A proline sits in a loop of the acyl carrier protein from Bacillales, just past a helix with several nonpolar side chains. That loop and helix form much of the target site for an 84-residue minibinder. All structures here are computed rather than measured, as is every verdict on whether a substitution strengthens, weakens or maintains binding.

Target sequence: MVIQSNMSPKAIIDVWEITIPIFAKFNVPITDKALESNVDSEILLGLLAELNTAVGSSSVTCIEGG

Starting binder: SNLMKKKLRRIARNAMLEYRKQHPEFMKPGDDPKIIAKYMLVMIKQGRSVSEKDLEIIKKMSDKEIKEMLLEVAKEILEEIKNQ

Predicted structure:
Amino acid sequence: MVIQSNMSPKAIIDVWEITIPIFAKFNVPITDKALESNVDSEILLGLLAELNTAVGSSSVTCIEGG
Amino acid sequence: SNLMKKKLRRIARNAMLEYRKQHPEFMKPGDDPKIIAKYMLVMIKQGRSVSEKDLEIIKKMSDKEIKEMLLEVAKEILEEIKNQ
């Protein structure tokens, strides 16, 4: 997985702005704190799955939509 | 309309301040108001930190109008926090 739990929402969004709606969906505020420090472990796995799916989709969209 | 813009400003400010009460780490001095505006656009359109009545107002407005107001309000609130 490209996006890992030791990264912060700010660091992730700086690279992949398309992840903003995903953080909002999970009610995760955009901070400089690592996800593993501020997100319950039960929802963290689901959040990481959606984040990593989105960045894979974003890469495909950028190439094809270009 | 000007009335809708006045309502939008109140909605945007209330949502940010209410969300910040729940998450004090949200909106710190130095944070980028453009990112805050994009985040809050999604939150507001999902009905979070807004009443059901206010959500119906949001649905009648373009994302561009809402984001522009959110950006303006985010800058105002960040300045207020800096002075606290």
């Amino acid at each position: 997985m490209v996006i890992q739990s030791n990264m912060s929402p700010k660091a992730i969004i700086d690279v992949w702005e398309i992840t903003i709606p995903i953080f909002a969906k999970f009610n995760v505020p955009i901070t400089d704190k690592a996800l593993e420090s501020n997100v319950d472990s039960e929802i963290l796995l689901g959040l990481l799955a959606e984040l990593n799916t989105a960045v894979g989709s974003s890469s495909v969209t950028c190439i094809e939509g270009g | 309309s000007n009335l809708m813009k006045k309502k939008l400003r109140r909605i945007a400010r209330n949502a940010m301040l209410e969300y910040r009460k729940q998450h004090p780490e949200f909106m710190k001095p130095g944070d980028d108001p453009k990112i805050i505006a994009k985040y809050m656009l999604v939150m507001i359109k999902q009905g979070r930190s807004v009443s059901e009545k206010d959500l119906e107002i949001i649905k009648k407005m373009s994302d561009k109008e809402i984001k522009e107001m959110l950006l303006e309000v985010a800058k105002e609130i960040l300045e207020e926090i800096k002075n606290q």

Each design is made from, and compared with, the best one so far, called the template.

## Design 1: Y39M

The binder's Y39, on its second helix, lies against target residues I20, F23, A24, V28 and I30, and hydrogen-bonds to the V28 backbone. In the prediction, Y39M appears detrimental to binding. The variant cannot be placed reliably on the target, but flexible methionine is plausibly a poor substitute for a broad ring.

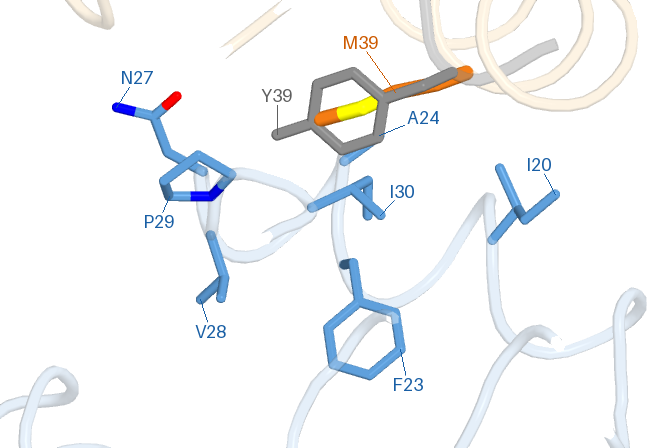
Y39M, with the old side chain in gray, the new in orange, and target residues including I20, F23 and V28 in blue. Here and below, any dashes link polar atoms that lie close in one sampled model; the text follows the consensus of the predictions, so the two can differ.

## Design 2: H23L

H23, in a binder loop, rests on the target's loop proline, P29. Due to H23L, the predicted interaction is severely undermined. No dependable pose emerges. Leucine should be able to pack against proline, so the old contact alone doesn't explain the loss.

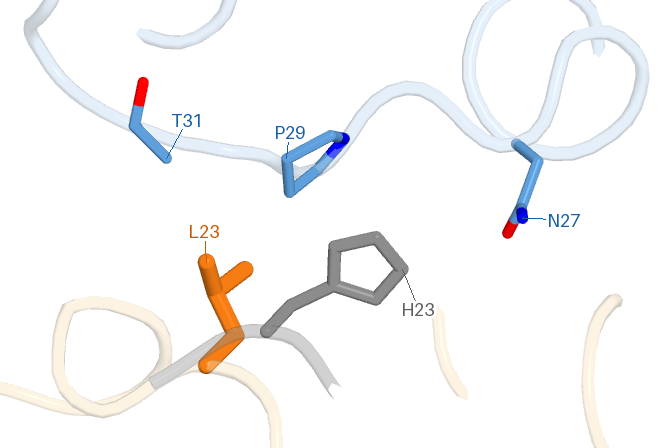
H23L beside target residues N27, P29 and T31.

## Design 3: Y39W

Tryptophan replaces the binder tyrosine that covers the target's nonpolar patch around F23 and bonds to V28. Here Y39W lowers predicted binding. The new ring touches the same residues without the hydrogen bond, and its greater bulk may fit less comfortably.

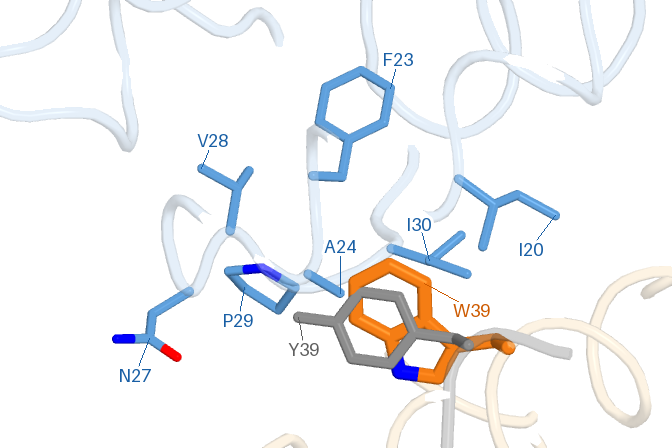
Y39W with target residues including F23, A24 and V28.

## Design 4: D31E and V42W

The binder's D31 forms a salt bridge with target K10, while its V42 meets target P21 and A24. The binder is altered by D31E and V42W, and its modelled grip is thereby greatly loosened. Its placement becomes uncertain. Tryptophan may crowd the target helix, or the longer glutamate may misalign the salt bridge, but the effects can't be separated.

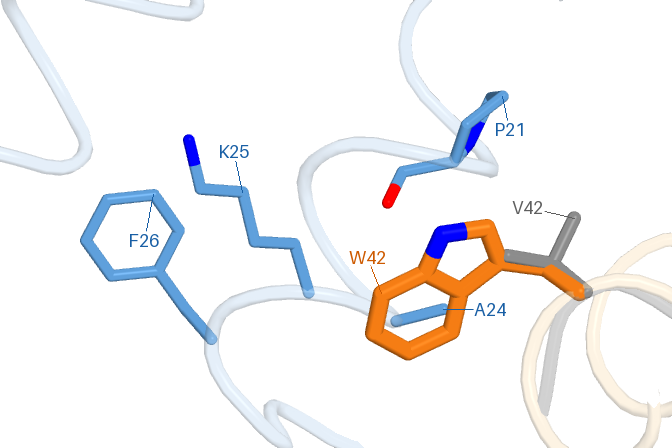
V42W laid onto the template's pose, near target P21, A24, K25 and F26.

## Design 5: Y39T

A short, branched threonine replaces the binder ring that reaches from target I20 to I30. Y39T: a worse binder, by prediction. There is no trustworthy pose to inspect, though threonine is probably too small to span the patch.

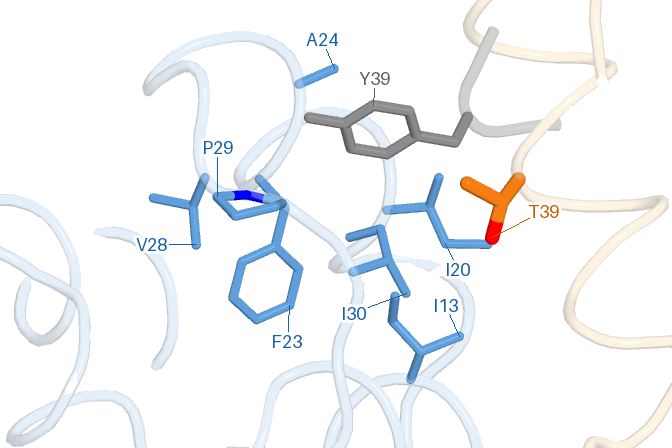
Y39T with target residues including I13, I20, F23 and I30.

## Design 6: F26A and Y39Q

The binder's F26 only grazes target P29 and I30, while its Y39 covers the nonpolar patch. Together, F26A and Y39Q appear highly detrimental to computed binding. No convincing complex results. Putting a polar amide on that patch is a likely cost, although losing the phenylalanine could also unsettle the binder's loop.

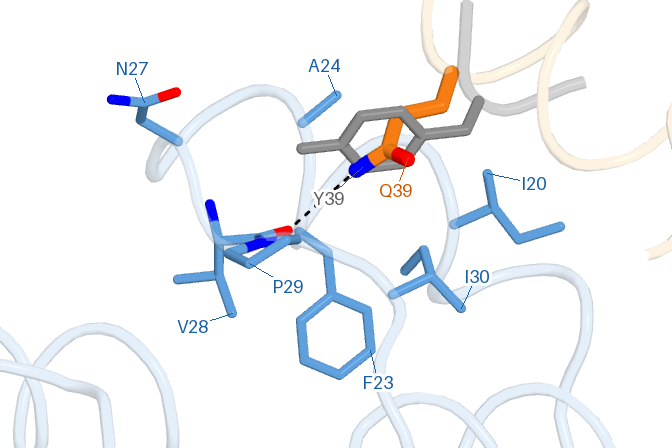
Y39Q with target residues including F23, V28 and I30.

## Design 7: K38T

The binder's K38, on helix 2, leans on target E17 and I20 and makes a salt bridge with E17. Due to K38T, the modelled interaction is reinforced. Threonine gives up the salt bridge but keeps I20, which the binder's I35 now also touches. Closer nonpolar packing may be worth more here than a charge pair on a flexible side chain. This design becomes the template.

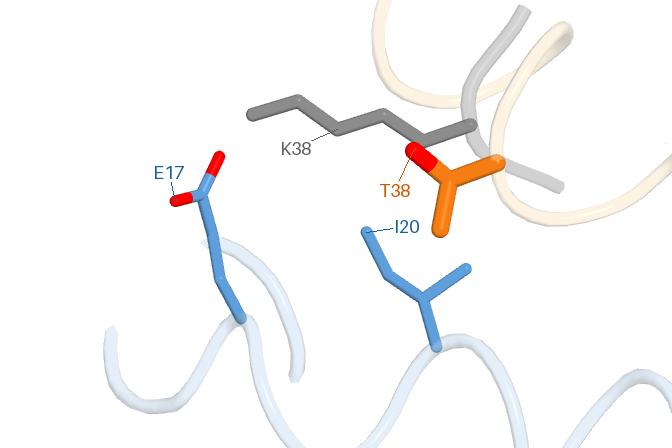
K38T beside target E17 and I20.

## Design 8: Y39S

In the new template, binder Y39 keeps its earlier contacts and also reaches target P29. Here Y39S sharply lowers predicted binding. The binder finds no well-defined position. Serine retains a hydroxyl, but presumably lacks the ring's reach and packing surface.

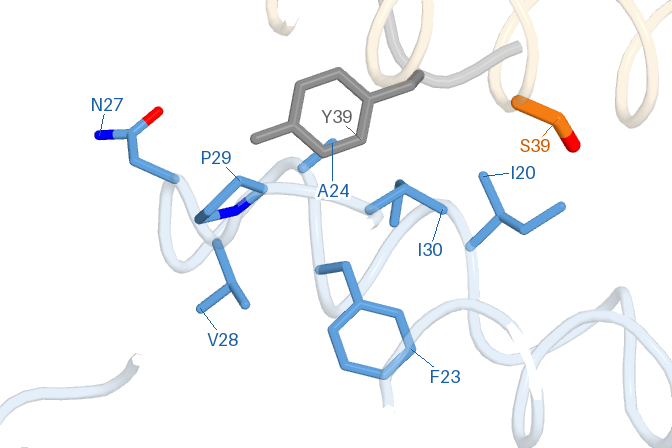
Y39S with target residues including F23, V28 and P29.

## Design 9: H23N

The binder is altered by H23N, at the histidine resting on target P29. Its predicted grip is kept about as it was. Asparagine still touches P29, and its contrast with leucine suggests that a polar group suits this loop position. The binder's E25 also comes near the like-charged target D32. The template keeps H23.

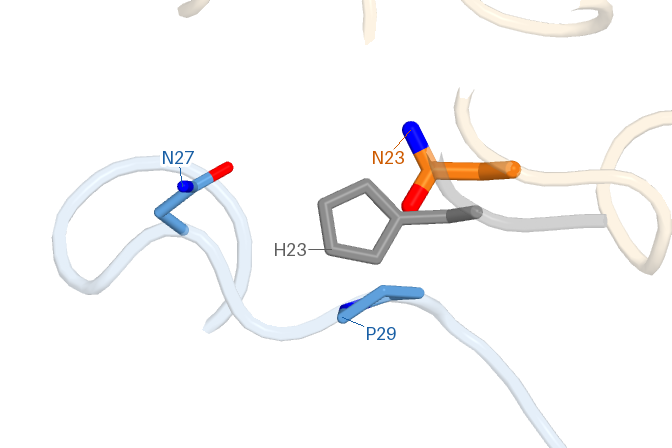
H23N beside target N27 and P29.

## Design 10: M43H

The binder's M43, on helix 2, touches target A24 in the starting design but has no consistent partner in the template. M43H: a better binder, as computed. Histidine merely brushes target A24 and N27, so the contacts don't readily explain the gain. H43 joins T38 in the template.

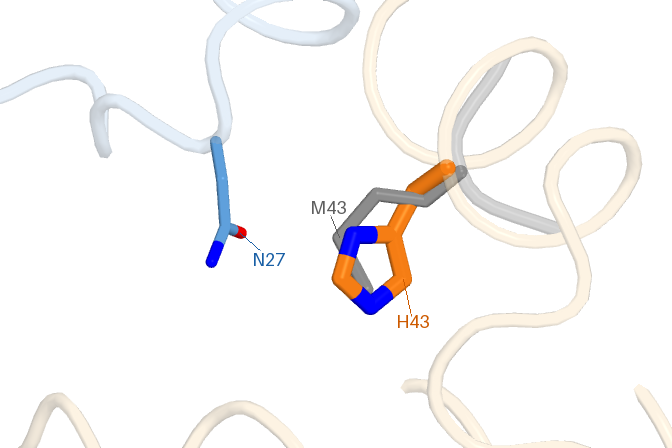
M43H near target N27.

## Design 11: E25L

E25, in the binder's loop, lies against target T31. E25L appears largely inconsequential for predicted binding. Leucine makes the same contact, suggesting that the charge matters little. The template retains E25.

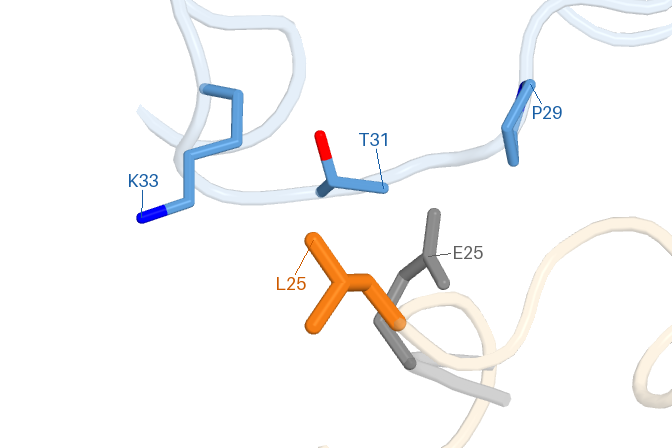
E25L with target P29, T31 and K33.

## Design 12: I35V and Y39F

On binder helix 2, I35 contacts target I13 and I20. Nearby Y39 covers target F23, A24, V28, P29 and I30, and bonds to the V28 backbone. Due to I35V and Y39F, the computed interaction is reinforced.

Valine keeps its predecessor's partners and adds target I30. Phenylalanine preserves the ring's packing without the hydrogen bond, which suggests that ring shape matters more than the hydroxyl. Neither substitution can be credited alone, and both enter the template.

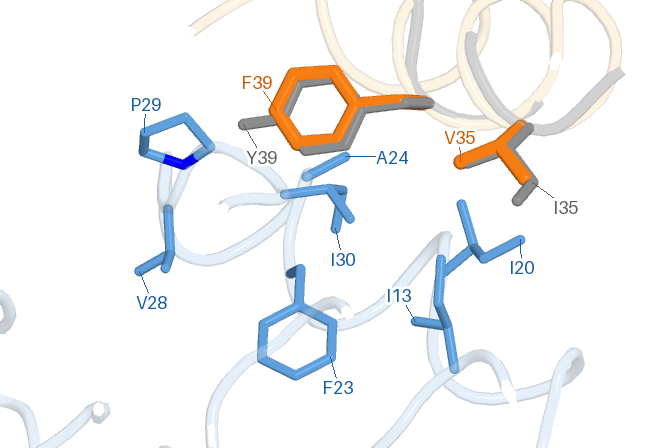
I35V and Y39F with target residues including I13, I20, F23 and I30.

## Design 13: F39I and R48N

Binder F39 covers the nonpolar patch, while R48, in a binder loop, hydrogen-bonds to the backbone of target A24 and K25 and lies along N27. Here F39I and R48N lower modelled binding substantially.

Isoleucine reaches only A24, and asparagine has no lasting target contact. The binder's Y19, on helix 1, also loses its hydrogen bond to target N27, and both Y19 and H23 leave P29. Either shorter side chain could contribute to this release of the target loop.

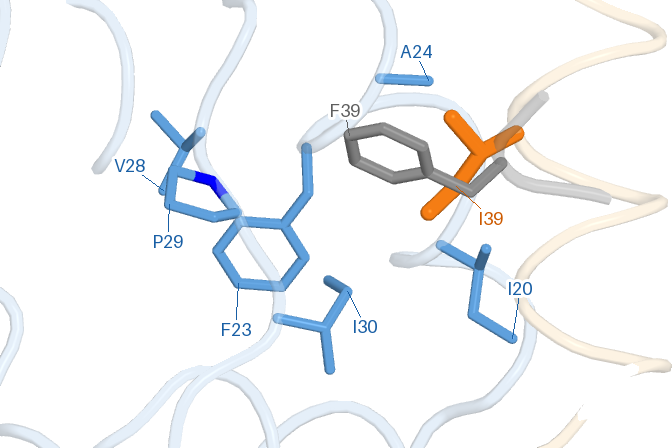
F39I with target residues including F23, A24 and P29.

## Design 14: H23Y and T38Y

Binder H23 touches target P29, and binder T38 meets target I20 and P21. With H23Y and T38Y, the binder's expected grip stays much as it was. Each tyrosine inherits the old contacts, so both positions seem to have room for a ring, though opposing effects could cancel. Neither is carried forward.

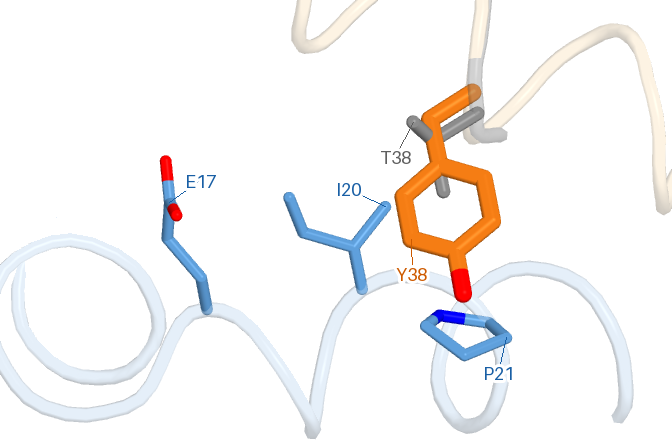
T38Y beside target E17, I20 and P21.

## Design 15: V42A and R48I

Binder V42 sits against target P21 and A24, while R48 holds the target backbone at A24 and K25 and touches N27. V42A with R48I: a far worse binder, in the prediction. Alanine keeps only P21, and isoleucine, whose side chain cannot donate hydrogen bonds, makes no stable contact. Lost packing and lost backbone bonds may both contribute.

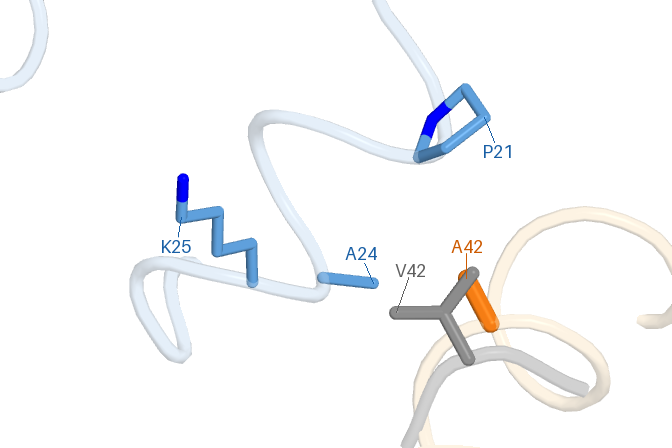
V42A with target P21, A24 and K25.

## Design 16: T38K

Lysine returns in place of binder T38, which rests on target I20 and P21. T38K appears strongly detrimental to predicted binding.

The lysine now touches target E17 and engages D14 through a salt bridge and a backbone hydrogen bond, and the pose shifts. The backbone of binder E25 and F26 bonds to target K10, and that F26 settles on target I30. Meanwhile, binder Y19 loses N27 and P29, and V35 loses I13. The long, charged side chain may draw the binder toward the target's acidic residues at the expense of a better fit.

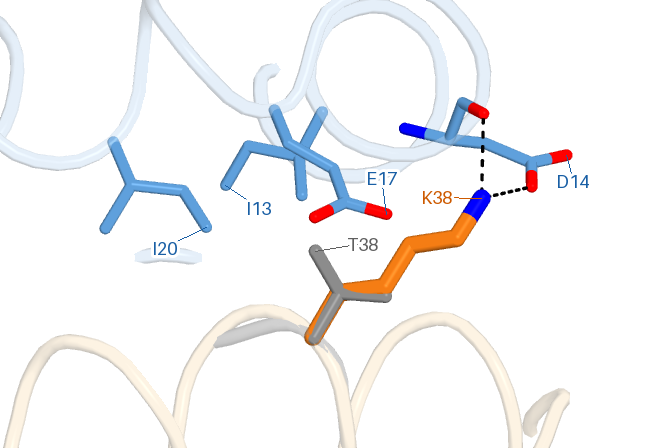
T38K, with the old binder laid onto the new pose, near target I13, D14, E17 and I20.

## What this target wants

The best of the series is design 12, which carries I35V, K38T, Y39F and M43H. It is predicted to bind far better than the start, with a confidently modelled interface.

Final binder: SNLMKKKLRRIARNAMLEYRKQHPEFMKPGDDPKVIATFMLVHIKQGRSVSEKDLEIIKKMSDKEIKEMLLEVAKEILEEIKNQ

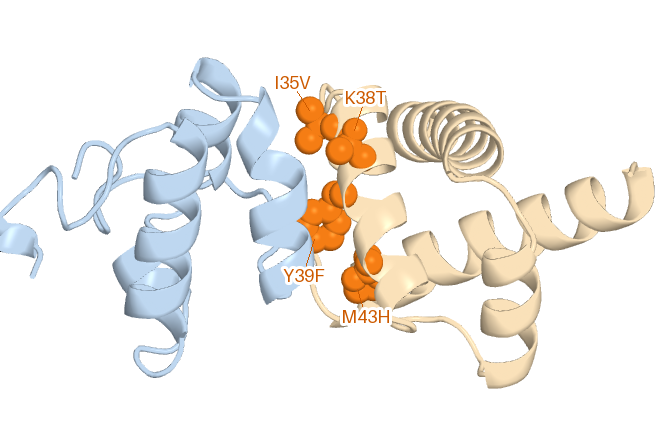
The final complex, with the target in pale blue, the binder in pale orange, and side chains that differ from the start as orange spheres.

The predictions favor a six-membered aromatic ring at binder position 39, covering the target from F23 and A24 to I30. Valines at 35 and 42 flank it in the best design. Position 38 does better with an uncharged residue against target I20, and histidine is preferred to methionine at 43, for unclear reasons.

Around that center, binder Y19 bonds to target N27, D31 pairs with target K10, and R48 holds the backbone at the end of the target helix, though none is tested alone. Binder position 23 seems to want a side chain with a polar group beside P29, while 25 accepts glutamate or leucine.

The predictions disfavor nonaromatic residues or tryptophan at 39, lysine at 38 and leucine at 23. On the weaker evidence of paired substitutions, they also argue against resizing V42 or shortening R48.